The binder covers a patch of strands and loops on a DUF2203 family protein from Marinobacter, where exposed hydrophobic side chains lie beside an arginine and near an acidic edge. All structures and outcomes here are computed rather than measured, with binding predicted from a model's assessment of the interface.

Target sequence: MQTNSTQTELETGELLGIENELRELKNRISQLEERLSSIKGTGGPVTLNDGWKRIENWRTLEAEMDYESVERILGPAHRIDGGIVANWYYENGGRVIFYRGSVQRWEEPN

Starting antibody Fv: VH: QVQLQQSGAELVRPGTSVKVSCKASGYTFTDYSIEWIKQRPGQGLEWIGVILAGYDFINYNEKFRVKATLTADKSSSTAYMQLSSLTSDDSAVYFCARYDYDYWGQGTLVTVSA VL: DIVMTQAAPSVPVTPGESVSISCRSSKSVVQSYGINILFWFLQRPGQSPQVLIYRASNRFSGVPDRFSGSGSGTAFTLRISRVEAEDVGVYYCMQTRKKPYTFGSGTRLEIK

Computed backbone of the complex, before any changes:
Amino acid sequence: MQTNSTQTELETGELLGIENELRELKNRISQLEERLSSIKGTGGPVTLNDGWKRIENWRTLEAEMDYESVERILGPAHRIDGGIVANWYYENGGRVIFYRGSVQRWEEPN
Amino acid sequence: QVQLQQSGAELVRPGTSVKVSCKASGYTFTDYSIEWIKQRPGQGLEWIGVILAGYDFINYNEKFRVKATLTADKSSSTAYMQLSSLTSDDSAVYFCARYDYDYWGQGTLVTVSA
Amino acid sequence: DIVMTQAAPSVPVTPGESVSISCRSSKSVVQSYGINILFWFLQRPGQSPQVLIYRASNRFSGVPDRFSGSGSGTAFTLRISRVEAEDVGVYYCMQTRKKPYTFGSGTRLEIK
Repeated sequence: MQTNSTQTELETGELLGIENELRELKNRISQLEERLSSIKGTGGPVTLNDGWKRIENWRTLEAEMDYESVERILGPAHRIDGGIVANWYYENGGRVIFYRGSVQRWEEPN
Repeated sequence: QVQLQQSGAELVRPGTSVKVSCKASGYTFTDYSIEWIKQRPGQGLEWIGVILAGYDFINYNEKFRVKATLTADKSSSTAYMQLSSLTSDDSAVYFCARYDYDYWGQGTLVTVSA
Repeated sequence: DIVMTQAAPSVPVTPGESVSISCRSSKSVVQSYGINILFWFLQRPGQSPQVLIYRASNRFSGVPDRFSGSGSGTAFTLRISRVEAEDVGVYYCMQTRKKPYTFGSGTRLEIK
């Protein structure tokens, strides 16, 4: 019992070490995915990318969201006019307007 | 040689209004926003709001939404801030600055005196 | 609102020494691409503020390399090496991640 408990505690400690390492690796993968999305002009973890087709997703937008958050909700814009004020145009006529990289307002599709 | 030239100091009575100007030169006025910042004597800086004349774009710090009105005249490349219903709390130096704070006006002292 | 805190209202320094000025935000100022939307300004007596640092660590054009910014998220530091007499004034941090944009209360640099 004592010897078996000691061996079990060592194996448990090793498993906890591996689980911690896996958690760290998963966190790093998520960070890299976010960076990749930002480089491509998309935000957050990749979702397929039709969110703009559903009106309820437009109704979850909030002021001061960044590019990555909007990309996660709506998917990639079809045309982007950049600058101090940036406009993201979607194929259904929806639009998101940013100032300093933060959502200022949006126009829901009809 | 980008320059923001502000109007001169103002001495005004409580309950009146004042309009401060910020004339831009050396760049395309409609390409850059103008932001307004308040500094009370011996106190820190407060952001009032922003105007981008090229986009008819105006946003206020909610603290100043009733107090301040931002306008711009594209033909004279001039931004304006009007302060209404003045009280002693409005006595301050007011700055204009352009995006991204690389150029500032010299400041306009507003003194509200009974 | 995002509150910007500069815990030290003043910092005395001997010319030629280095100094650090701290700034904390009540919420993260991180935006797209992992960029910290944070400025440092110097206001010399009787003058308008002038930008020193943008995006937490980038020196503005013409700013001497003895000024450097560091930090991320909610904690930021401005370092001034080999302090000179013309560095006297009040240093402000400012965030433009979320409206209303807000400044720290300022840290006065004083020569001993």

Numbering is sequential along each chain. Initially, the heavy chain lies against target I84, V85, Y99 and Q104, with heavy E35 and D100 forming salt bridges to target R100. The light chain reaches target E64, Y67 and the turn around G101.

## Light T96D

Light T96D is disfavored by the calculation. This CDR-L3 threonine only grazes target R100, and the variant cannot be placed reliably on the target. Although aspartate could pair with arginine, another acid may be poorly accommodated where heavy E35 and D100 already do so.

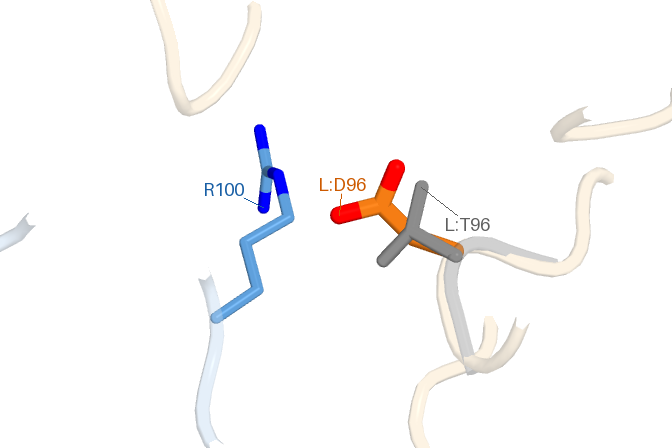
Light T96D is overlaid on the earlier pose beside target R100, with the old side chain gray, the new orange and the target residue blue. The close-ups each come from a single predicted structure, whose polar contacts are dashed; the text follows the consensus of the predictions, so the two can differ.

## Heavy Y101Q, light S32R and Y33N

Together, heavy Y101Q, light S32R and light Y33N are predicted to be strongly deleterious. Beforehand, heavy Y101 lies against and hydrogen-bonds to target R100, light S32 bonds to the target Y67 backbone, and light Y33 brushes target E68. No dependable pose emerges, though losing the ring beside R100 is one plausible cost.

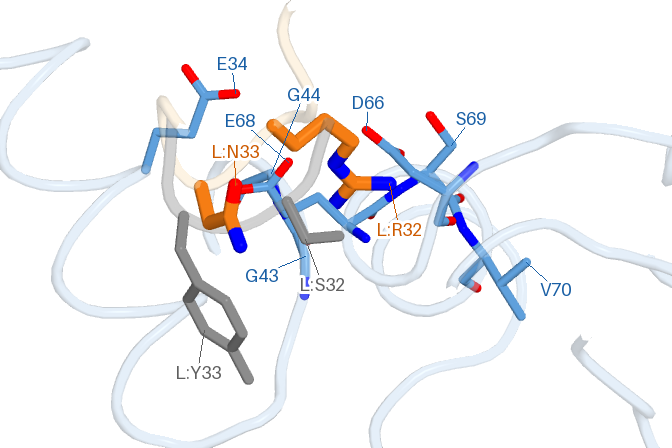
Light S32R and Y33N are overlaid on the earlier pose near target D66, E68 and S69.

## Heavy F57H and Y99K, light Y33E

With heavy F57H, heavy Y99K and light Y33E, the antibody is far less likely to bind, by the model. Heavy F57 normally covers target Y99 and Q104, and heavy Y99 covers target I84 and R100. The new contacts are uncertain, but the edits may weaken this packing and set lysine against a like charge.

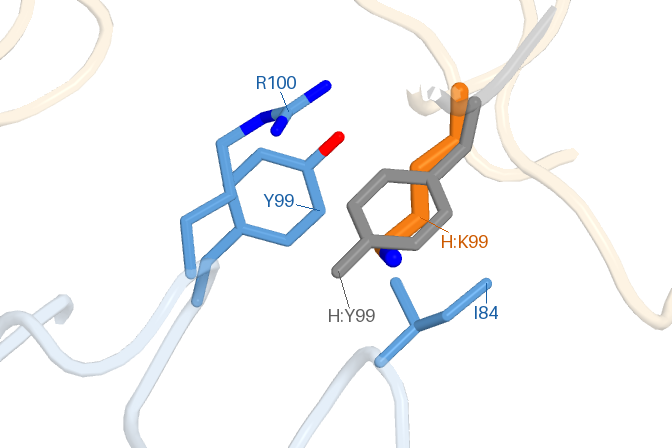
Heavy Y99K is overlaid on the earlier pose beside target I84, Y99 and R100.

## Heavy Y55Q, light S32N and Y33F

The calculation favors heavy Y55Q, light S32N and light Y33F, and this variant becomes the running best. In CDR-H2, glutamine keeps the contact with target V85 and adds a hydrogen bond to its backbone. In CDR-L1, asparagine bonds to the backbones of both target Y67 and G101, while phenylalanine meets target L22.

As the pose shifts, heavy L52 reaches target I84 and heavy R98 pairs with target E9. The amides plausibly help by satisfying exposed backbone groups, although no edit is isolated here.

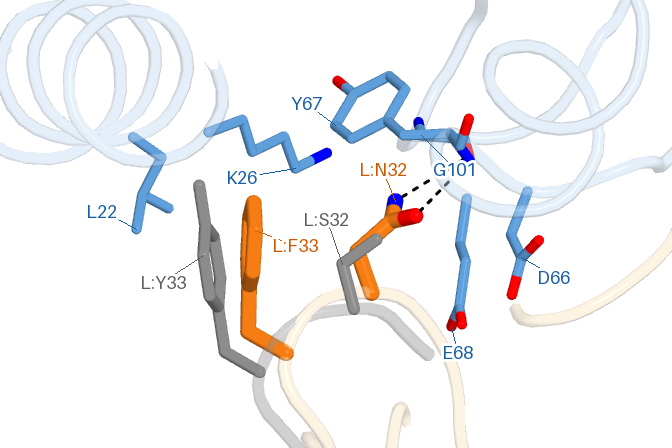
Light S32N and Y33F are shown in the new pose with target L22, Y67, E68 and G101.

## Heavy F57G and N59K

Heavy F57G with N59K is far inferior by the score. Glycine removes a CDR-H2 ring that now spans target V85, Y99 and Q104, and lysine replaces a hydrogen-bond partner of Q104. Either could matter, and the model finds no trustworthy placement.

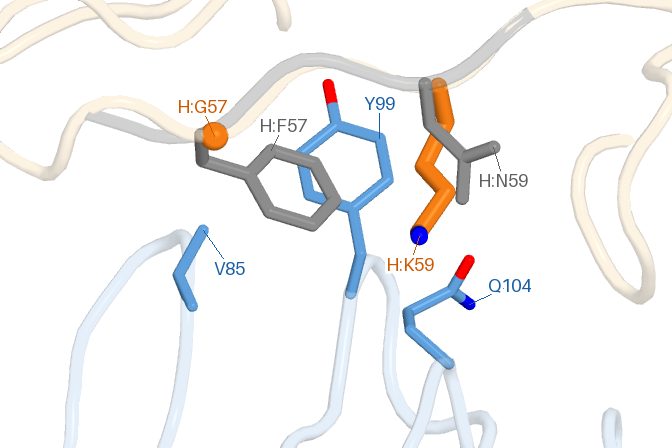
Heavy F57G and N59K are overlaid on the earlier pose near target V85, Y99 and Q104.

## Heavy S33A

Heavy S33A is predicted to be beneficial and is carried forward. This CDR-H1 position loses its hydrogen bond to target Y99 but still rests against it. The hydroxyl may be dispensable because heavy E35 also offers that tyrosine a partner. The pose adjusts too, restoring the salt bridge from heavy D100 to target R100 and breaking that from heavy R98 to target E9.

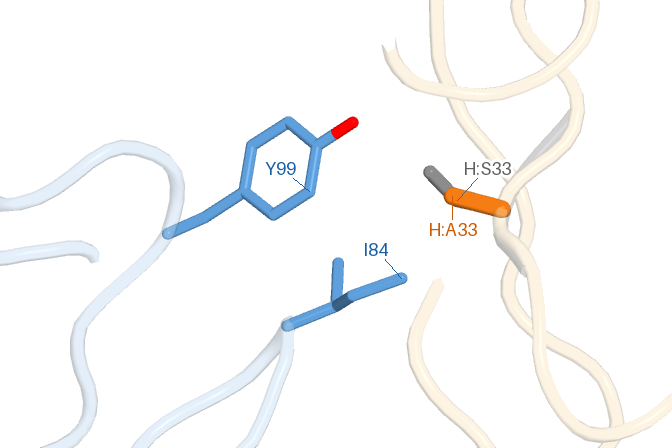
Heavy S33A is shown in the new pose beside target I84 and Y99.

## Heavy F57Y, light R59F

Combining heavy F57Y with light R59F makes binding less likely, by the model. Tyrosine preserves the ring's packing and adds a hydrogen bond to target Q104, while light position 59 makes no lasting contact in either form. However, light Q31 and N32 lose their bonds to the backbones of target G101 and Y67, respectively, which may outweigh the gain.

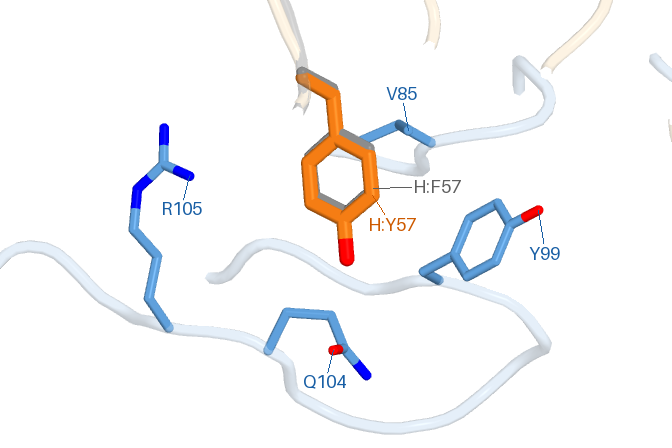
Heavy F57Y is shown in the new pose with target V85, Y99, Q104 and R105.

## Light N32G

Light N32G is strongly disfavored by the calculation. Asparagine links the backbones of target Y67 and G101, whereas glycine merely skims target D66, and neighboring light F33 also loses contact with Y67. This single edit suggests that the amide anchors CDR-L1.

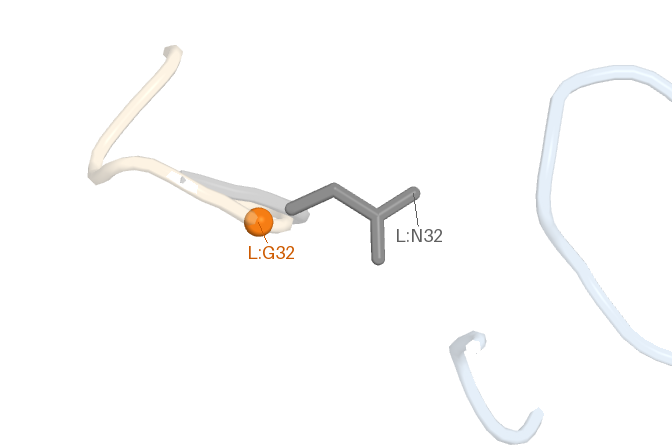
Light N32G is shown in the new pose, with no target residue close enough to draw.

## Heavy Q55I

By the score, heavy Q55I is far inferior to the running best. Isoleucine still touches target V85, but its side chain cannot hydrogen-bond to the backbone. The original tyrosine also lacked that bond, so packing alone seems to serve this position less well.

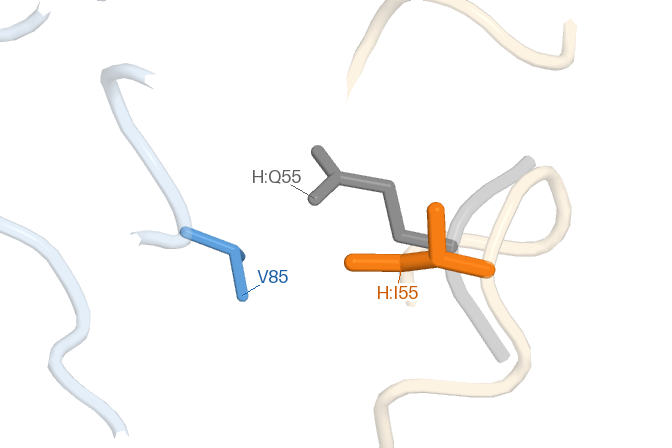
Heavy Q55I is shown in the new pose beside target V85.

## Light K99Y

Light K99Y is predicted to be highly deleterious. Tyrosine retains this CDR-L3 position's backbone hydrogen bond to target E64 and its contacts with target Q104, but gives up the salt bridge and packing with E64. Losing a positive charge at the acidic edge is a likely cause.

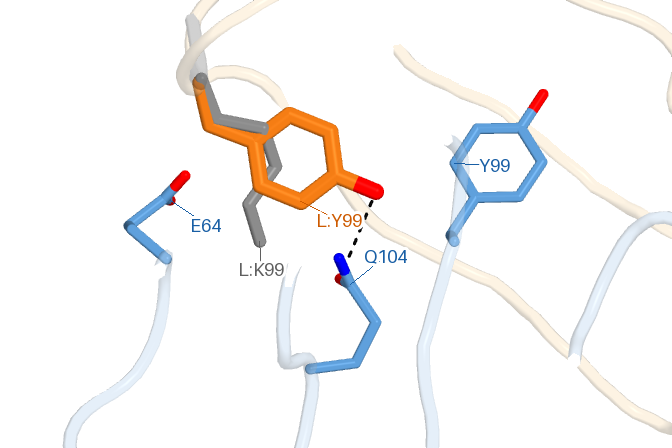
Light K99Y is shown in the new pose with target E64, Y99 and Q104.

## Heavy Y27R, light Q31L and K99S

The variant carrying heavy Y27R, light Q31L and light K99S is much less likely to bind, by the model. Leucine forfeits glutamine's hydrogen bonds to target R100, G101 and S102, and serine keeps only a backbone bond to target E64. Heavy position 27 has no stable contact before or after. Heavy-chain interactions with target I84, V85 and R100 are also lost, and new contacts elsewhere apparently fail to compensate.

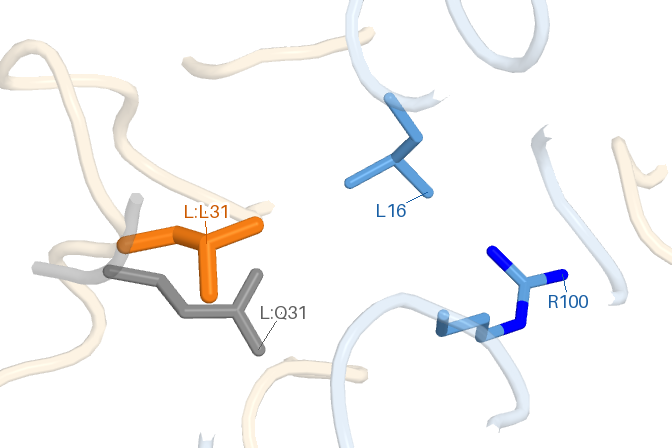
Light Q31L is shown in the new pose near target L16 and R100.

## Light R55K

Light R55K is predicted to be about neutral, leaving the running best unchanged. Neither side chain at this CDR-L2 position engages the target consistently, and the charge is conserved, which fits the result.

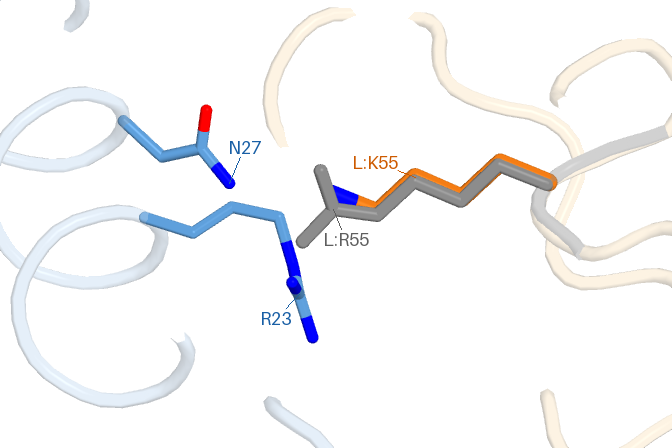
Light R55K is shown in the new pose with target R23 and N27.

## Heavy F57Y and Y99F, light N32Q

The calculation strongly disfavors heavy F57Y, heavy Y99F and light N32Q together. Each edit is conservative, but both heavy-chain rings adjoin target Y99, and light N32 bridges two target backbone segments. A longer amide may fit that bridge poorly, though without a reliable pose the cause is unresolved.

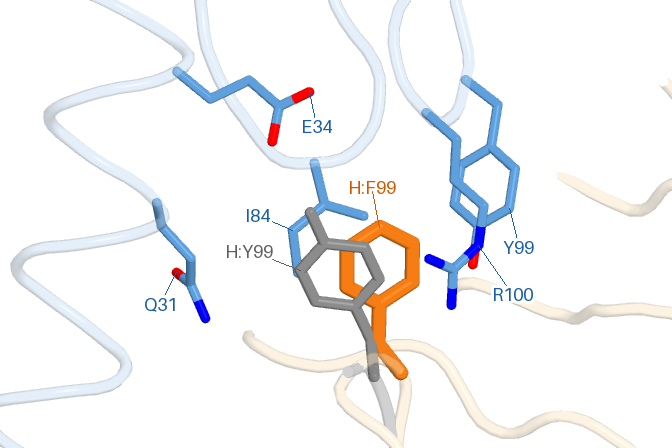
Heavy Y99F is overlaid on the earlier pose near target I84, Y99 and R100.

## Heavy D102S and Y103F

Heavy D102S with Y103F is inferior by the score. These CDR-H3 positions previously had no persistent partner, and both now meet target S5, through a hydrogen bond and packing, respectively. Meanwhile heavy L52 leaves target I84 and heavy Q55 loses its bond to target V85, apparently a poor exchange.

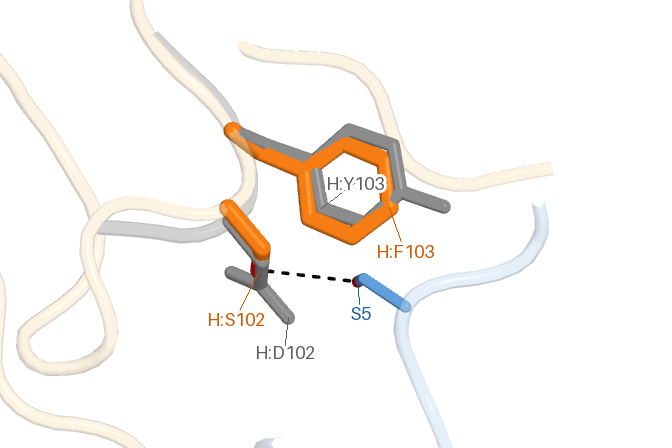
Heavy D102S and Y103F are shown in the new pose beside target S5.

## Light N32S and K99T

Light N32S and K99T together make binding far less likely, by the model. Serine makes only glancing contacts and loses the bonds to target Y67 and G101. Threonine hydrogen-bonds to target E64 but lacks lysine's salt bridge and reach to target Q104. Short polar side chains thus seem inadequate at one or both sites.

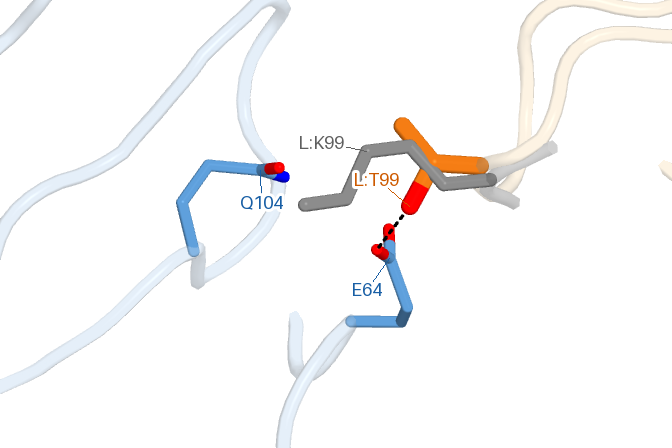
Light K99T is shown in the new pose with target E64 and Q104.

## Heavy Y32D, light I37S

Heavy Y32D with light I37S is superior by the score and becomes the running best. Heavy position 32 only brushes target I84 in either form, and light position 37 has no regular contact. In the shifted pose, heavy Y99 gains a backbone hydrogen bond to target R100, while heavy D100 loses its salt bridge and light K99 its packing. These contacts do not readily explain the improvement.

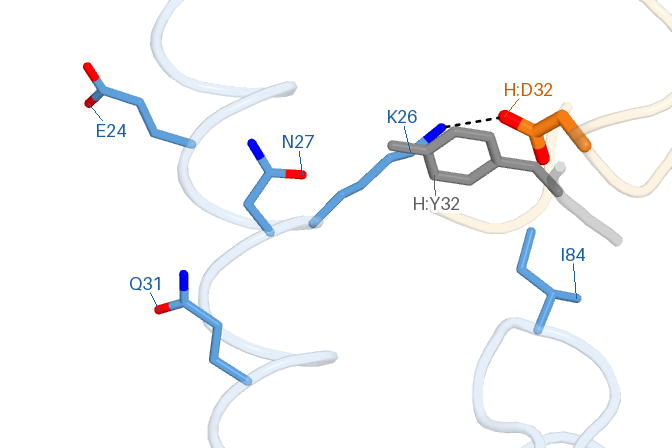
Heavy Y32D is shown with target K26, N27, Q31 and I84.

## The resulting design

This last variant is the overall best, predicted to be far more likely to bind than the start, with a confidently modelled interface. It carries heavy Y32D, S33A and Y55Q and light S32N, Y33F and I37S.

Final sequence: VH: QVQLQQSGAELVRPGTSVKVSCKASGYTFTDDAIEWIKQRPGQGLEWIGVILAGQDFINYNEKFRVKATLTADKSSSTAYMQLSSLTSDDSAVYFCARYDYDYWGQGTLVTVSA VL: DIVMTQAAPSVPVTPGESVSISCRSSKSVVQNFGINSLFWFLQRPGQSPQVLIYRASNRFSGVPDRFSGSGSGTAFTLRISRVEAEDVGVYYCMQTRKKPYTFGSGTRLEIK

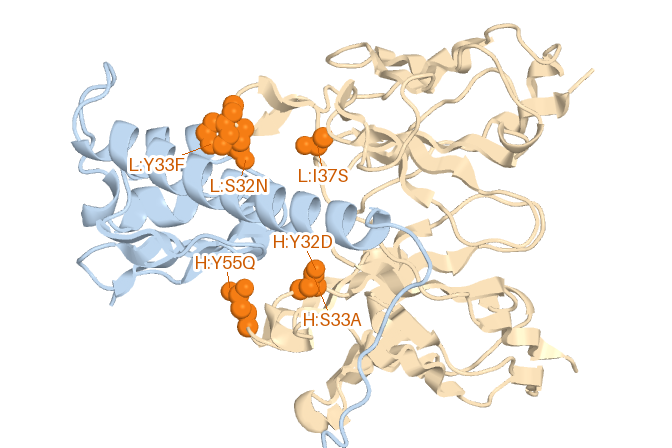
The final complex shows the target in pale blue and the binder in pale orange, with side chains that differ from the start as orange spheres.

The predictions favor hydrophobic cover over target I84, V85 and Y99, supplied by heavy L52, F57 and Y99 and a small alanine at heavy 33. Around target R100, they retain the acid of heavy E35 and the rings of heavy Y99, heavy Y101 and light Y101. They also favor amides that bond to the target backbone: heavy Q55 and light N32, each supported by a single edit, and less certainly light Q31. Lysine is preferred at light 99 near target E64, although the final pose retains only its backbone bond.

The calculations argue against stripping these amides or rings, placing an acid at light 96, or gaining peripheral contacts at the expense of the bonds to the target backbone.